Engineer: The target is a HutD family protein from Enterobacterales.

Target sequence: MMHLYQLHDLPVSRWRNGGGETREIVRFPGGEDAFGWRASIATIAASGPFSSFPGADRVITLLQGDGVELEFAGKPPHALRVNRPLRFAGEESVYARLSGAPSLDFNIMTARDRFNADVCVTDGAQRAESGVAWIIAGQWRTAGKRLTAGQGVWWLSNGEAIVPQSSDALMLFTRITARHHVCPDAARSNG

Starting minibinder: SLENISFKDLTPEQKKMFERIKKGDVTSKEVNDFFKKDQDFLEILEQLLTDEEFERAIEVLPQ

Predicted structure:
Amino acid sequence: MMHLYQLHDLPVSRWRNGGGETREIVRFPGGEDAFGWRASIATIAASGPFSSFPGADRVITLLQGDGVELEFAGKPPHALRVNRPLRFAGEESVYARLSGAPSLDFNIMTARDRFNADVCVTDGAQRAESGVAWIIAGQWRTAGKRLTAGQGVWWLSNGEAIVPQSSDALMLFTRITARHHVCPDAARSNG
Amino acid sequence: SLENISFKDLTPEQKKMFERIKKGDVTSKEVNDFFKKDQDFLEILEQLLTDEEFERAIEVLPQ
């Protein structure tokens, strides 16, 4: 089932340090503290460190704003560019430096050994078994419903096509694929 | 929502694109450009293609 969402309806969790807020879109499995994968939209309103997420892979995409630079320990700093996904490991020591207005950032996290996320910005039709999409611009259609900027859709299985319906169509599309659990003993023993 | 679409009722441009898609004789750009300009075309494909043909058509589109 394709689950529609829009930014303004997502529940807000304000950071204790006052430096931003997070709006969770979806987590799988639902209703658990641990997750296999998760999508959220965050506002970075002040410079500060990211939390560490050992065992996770992350993809951050700047949706709005300027002057956000990520400082990785032992690496050159990376300026975020609007609509350009950046992948990094959840264990990395990351400091966000903000020199402009508060940003809006789309975040994907996966448990590295259970899921992979492929994130792209595209103007073409996409389909995936599992995933999440955010409409950046234009008109889109999925599951008999129309979507515009500031709206999105997520689905856990049997994803339907998301199809552009205007010349300015643009979306952030995340394909989630399960990594096969390699069970080395499943065929040999029962152990 | 389009009711009971028949191939004979398609425009000449819609017919040409539909036949090219069935043959696999299109690029992703061509089909996506057509979706962007013809907002009925997705529903046309959904009604006139089998589920298998539709899945194949969509799988060609993503690049």

Analyst: Every structure and outcome here is computed, and none is measured.

Engineer: Round 1 makes N32S/K36G in helix 2 of the starting binder, our first template. What happens?

Analyst: Predicted affinity is far lower. In the template, N32 rests against target G124 and hydrogen-bonds to the backbone of A125, while K36 forms a salt bridge with target D123 and lies along P164, S166 and S167. The variant cannot be placed reliably. Shorter side chains probably give up these contacts, and glycine may loosen the helix, but the two effects are not separated.

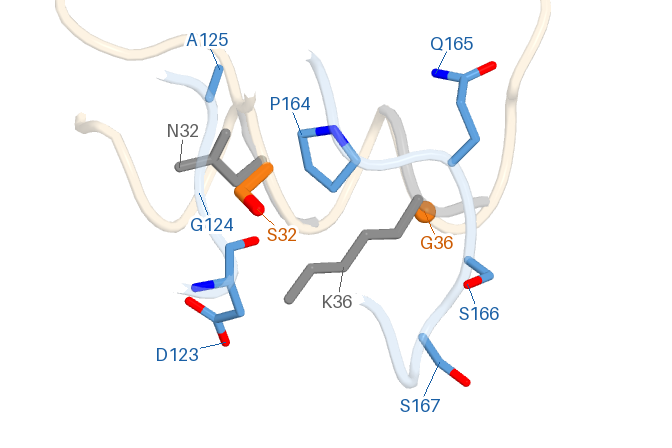
N32S/K36G laid onto the earlier pose near target D123, G124 and P164, with old side chains gray, new ones orange and target residues blue. Dashes in these pictures mark polar contacts in a single prediction; some don't hold up in repeat predictions, and the text doesn't count them.

Engineer: What about F35Q, in the same helix, in round 2?

Analyst: It is predicted to bind worse. The F35 ring sits against target V163 and P164, a nonpolar patch on a strand. Polar glutamine is probably a poor partner for that surface, though the variant's pose is too uncertain to confirm it.

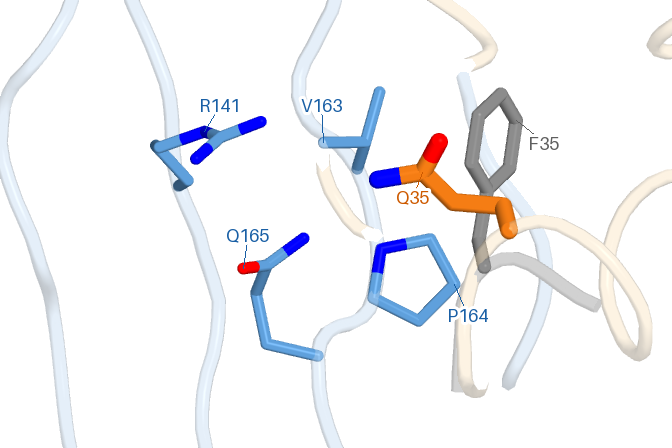
F35Q beside target V163 and P164.

Engineer: Round 3 pairs F35Y with Q39D, in the following loop.

Analyst: Predicted affinity is much lower, so the template stays. Q39 originally leans on target Q165 and hydrogen-bonds to its backbone, and the variant has no dependable pose. Tyrosine may bring a hydroxyl into the nonpolar patch, while aspartate is shorter than glutamine and lacks its hydrogen-bond donor. Either could be responsible.

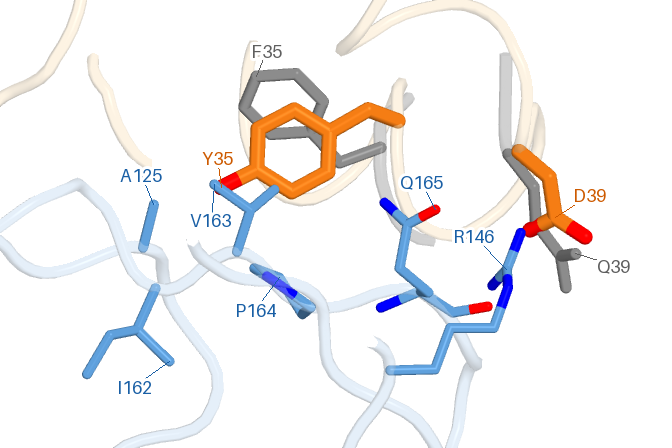
F35Y/Q39D laid onto the earlier pose, with target V163, P164 and Q165.

Engineer: Round 4 tries E43D/L61M, in helices 3 and 4.

Analyst: This design is predicted to bind far better and becomes the template. E43 only grazes target R141, whereas D43 forms a salt bridge with it. L61 brushes target A125, and M61 makes no lasting contact. The charge pair is the visible gain, but neither mutation can take the credit alone.

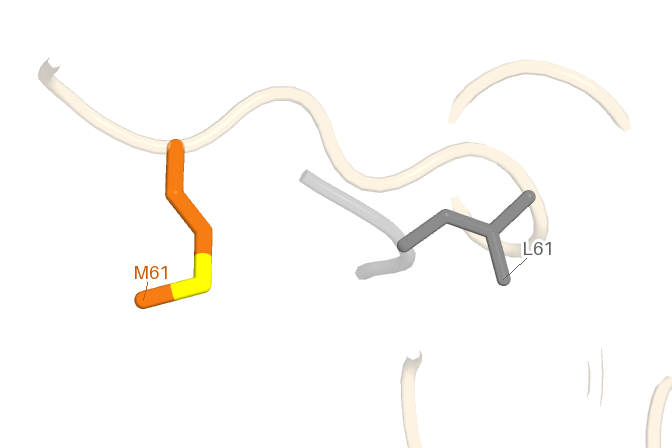
L61M, with the old binder laid onto the new pose and no target residue close enough to draw.

Engineer: And round 5, D43E/E59D, which restores one glutamate and shortens another in helix 4?

Analyst: Predicted affinity is lower, and neither is kept. The salt bridge to target R141 disappears in this model, although the binder's charge is unchanged. Position 59 has no stable contact before or after, but aspartate generally suits helices less well than glutamate, so it could contribute too.

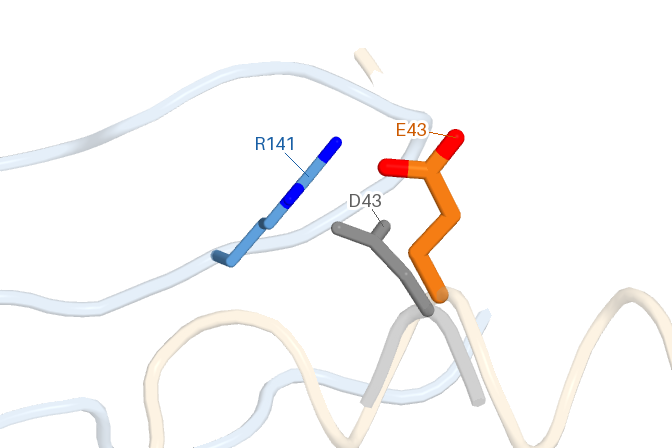
D43E beside target R141.

Engineer: Round 6 makes P62T, near the end of helix 4.

Analyst: Predicted affinity is far higher, and T62 joins the template. Proline has no persistent contact, while threonine settles against target A125, Q126 and R127. Elsewhere, binder N32 and M61 gain packing against target A125, and Q39 against target Q165. Removing proline's backbone constraint plausibly lets the helix end fit this target loop.

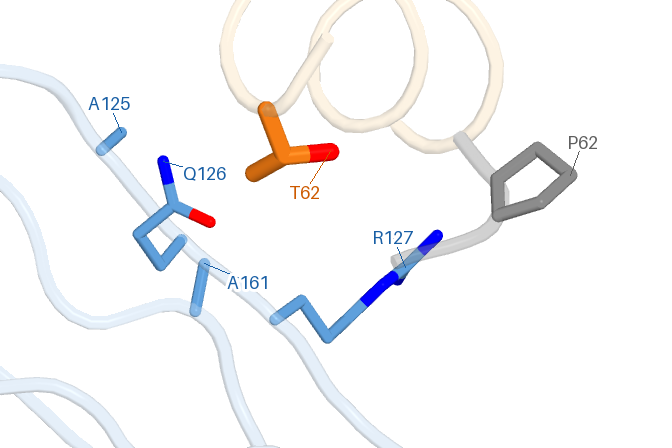
P62T near target A125, Q126 and R127, with the old binder laid onto the new pose.

Engineer: Round 7 shrinks two loop residues and one in helix 4, with I5V/Q39S/M61A.

Analyst: It is predicted to bind better, and all three carry forward. Position 5 has no regular contact either way. S39 loses the hydrogen bond to target Q165 and only skims it, as A61 skims target A125. Binder F35 gains packing against target P164, and K36 gains a backbone-to-backbone hydrogen bond with target S167, while N32 and I58 lose some packing. Smaller side chains may let the binder reseat, though which one matters is unresolved.

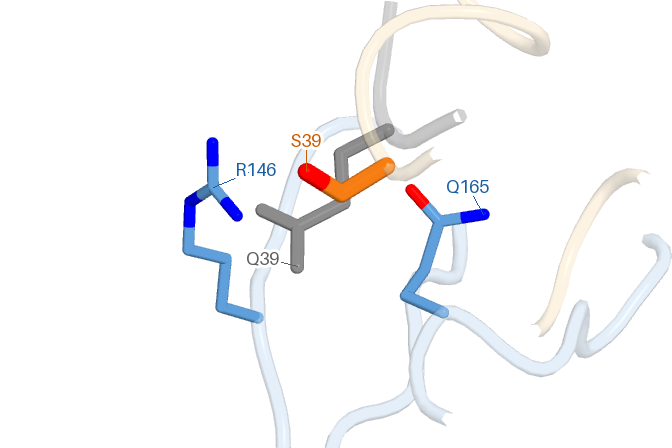
Q39S with target R146 and Q165.

Engineer: How does K36V/D43S fare in round 8?

Analyst: Its predicted affinity is lower. The salt bridges to target D123 and R141 both vanish. V36 still lies against target P164, S166 and S167, but S43 has no steady partner. Binder N32 and I58 gain some packing as F35 and T62 lose some. The likeliest cost is the loss of one or both charge pairs.

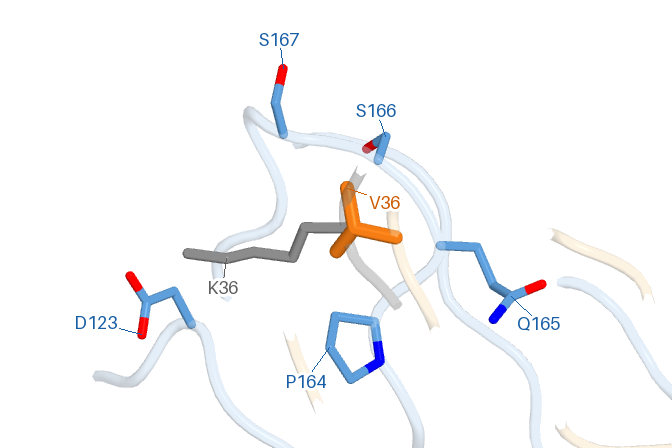
K36V among target D123, P164, S166 and S167.

Engineer: Round 9 is S39A alone.

Analyst: Predicted affinity is about the same, so the template keeps serine. S39 makes only glancing contact with target Q165, and alanine similarly brushes Q165 and R141. The hydroxyl at this loop position appears to add little.

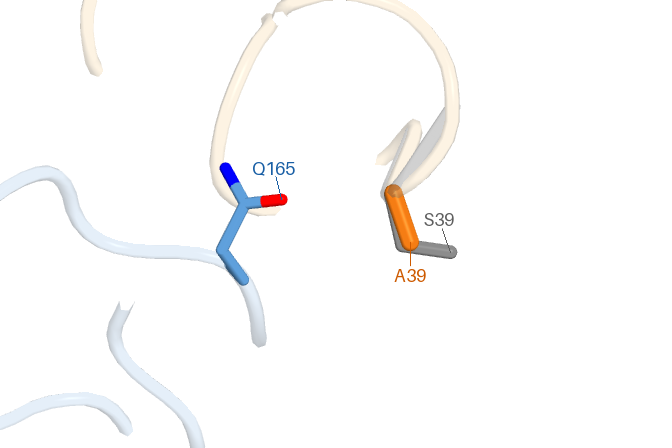
S39A next to target Q165.

Engineer: Round 10 changes neighbours in helix 4, I58Y/E59Q.

Analyst: The pair is predicted to bind worse. I58 lightly touches target R127 and A161, while tyrosine presses against A161 and V163. Binder position 59 just reaches target R127 in both designs. The contacts do not explain the drop, though removing a negative charge near arginine could play a part.

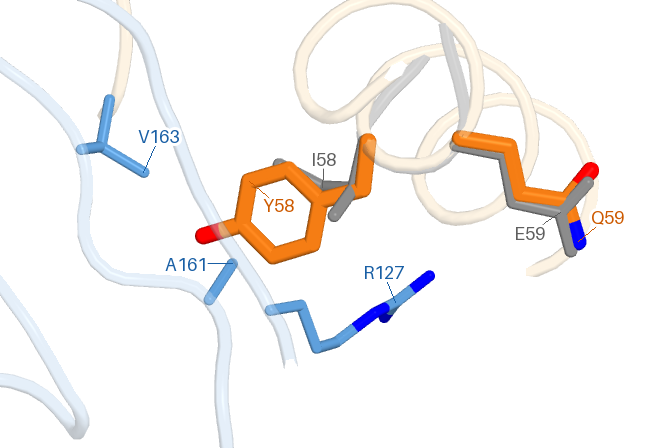
I58Y/E59Q with target R127, A161 and V163.

Engineer: What does E3K/D43E/T62V do in round 11?

Analyst: It leaves predicted affinity essentially unchanged, and the template stands. Binder loop position 3 has no lasting contact with either charge. E43 only grazes target R141, in place of the salt bridge. V62 keeps target Q126 and R127 but lets go of A125, whose backbone now hydrogen-bonds to that of binder Q63. F35 also slips off target P164. Gains and losses may cancel, with valine's branched shape standing in for threonine's.

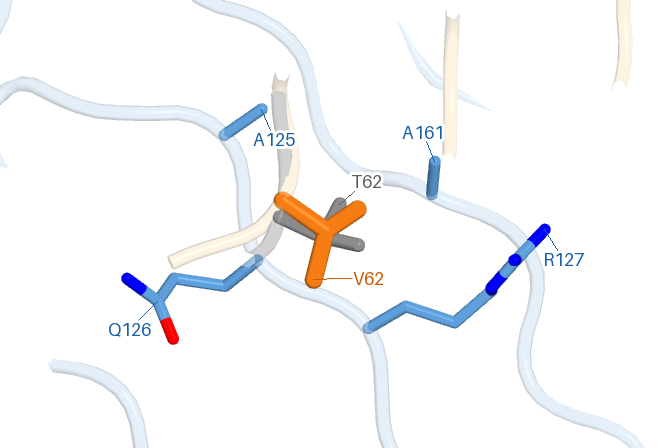
T62V beside target A125, Q126 and R127.

Engineer: Round 12 is S1R/E55K/A61M, at the binder's N-terminus and in helix 4.

Analyst: Predicted affinity falls. S1 brushes target R146, whereas R1 brings a positive charge close to target R141. E55K removes the salt bridge to target R127. M61 adds packing against target A125 and V163, while F35 loses target P164. Positive charges probably suit these arginines poorly, although no mutation is isolated.

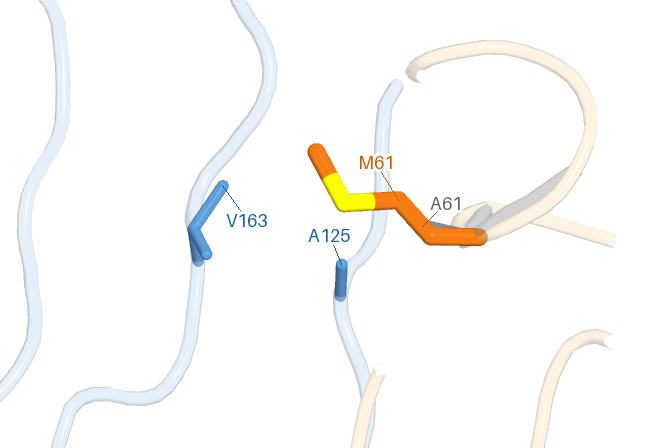
A61M near target A125 and V163.

Engineer: Round 13 removes one phenylalanine and adds another, F35V/E59F.

Analyst: That is predicted to bind worse. V35 makes a backbone hydrogen bond to target Q165 but no longer covers V163 and P164. F59 spreads over target A125, Q126, R127 and A161, and binder V60 gains contacts nearby. Meanwhile N32 loses target G124, K36 its backbone bond to target S167, and T62 its contact with target A125. The new contacts apparently fail to repay the old ones.

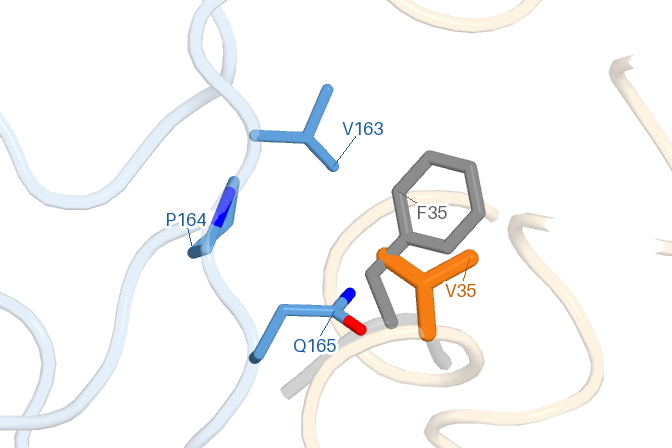
F35V with target V163, P164 and Q165.

Engineer: And L42E, in helix 3, for round 14?

Analyst: Predicted affinity is lower, so leucine stays. L42 nestles against target R141, V163 and Q165. Glutamate keeps the V163 contact and forms a salt bridge with R141, and binder K36 and S39 gain backbone hydrogen bonds. A reasonable inference is that partly burying a charge beside valine costs more than these bonds return.

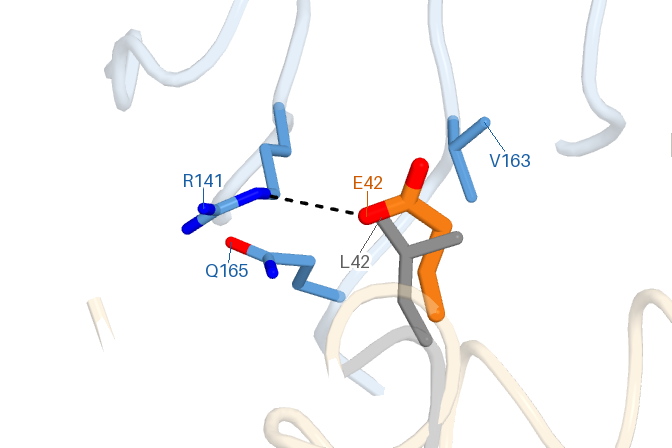
L42E among target R141, V163 and Q165.

Engineer: Round 15 makes D43E by itself.

Analyst: It is predicted to bind about equally well, and D43 is retained. Both acids form the salt bridge with target R141, so either length seems to serve in this template. That cautions against attributing rounds 4 and 5 to position 43 alone, since the accompanying mutations or the surrounding sequence may matter.

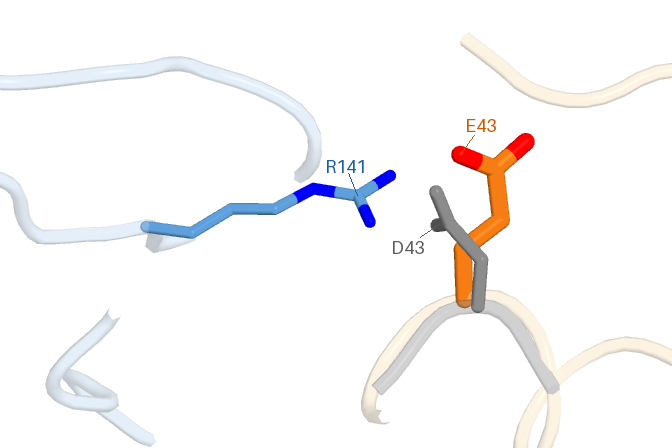
D43E with target R141.

Engineer: Which design comes out best overall?

Analyst: The one from round 7, which carries I5V/Q39S/E43D/L61A/P62T relative to the start. It is predicted to bind far better than the starting binder, and its interface is modelled with confidence.

Final sequence: SLENVSFKDLTPEQKKMFERIKKGDVTSKEVNDFFKKDSDFLDILEQLLTDEEFERAIEVATQ

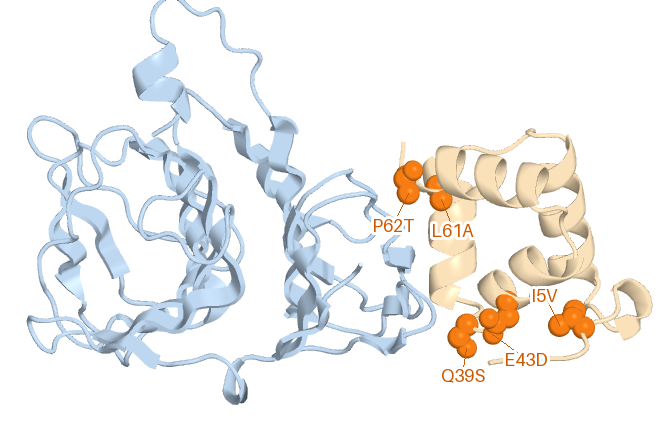
The whole final complex, with the target pale blue, the binder pale orange and side chains that differ from the start as orange spheres.

Engineer: So what does this target want from a binder?

Analyst: The predictions favor a nonpolar centre with complementary charges around it. Binder F35 and L42 cover the target's V163 and P164 patch, where phenylalanine and leucine each outperform a polar replacement. Around them, the favored design has K36 facing target D123, either acid at 43 facing target R141, and E55 facing target R127, while N32 hydrogen-bonds to the backbone of target A125. Support for N32, K36 and E55 comes only from contacts and combined mutations.

The clearest single predicted gain is threonine in place of proline at binder position 62, against the target loop from A125 to R127, and valine may also serve there. Small side chains fit at binder positions 39 and 61.

The predictions argue against polar side chains at 35 or 42, removing the salt bridges, and placing positive charges near the target's arginines. They also give no encouragement to aromatic residues at 58 or 59, since the designs carrying them gain local contacts yet are predicted to bind worse.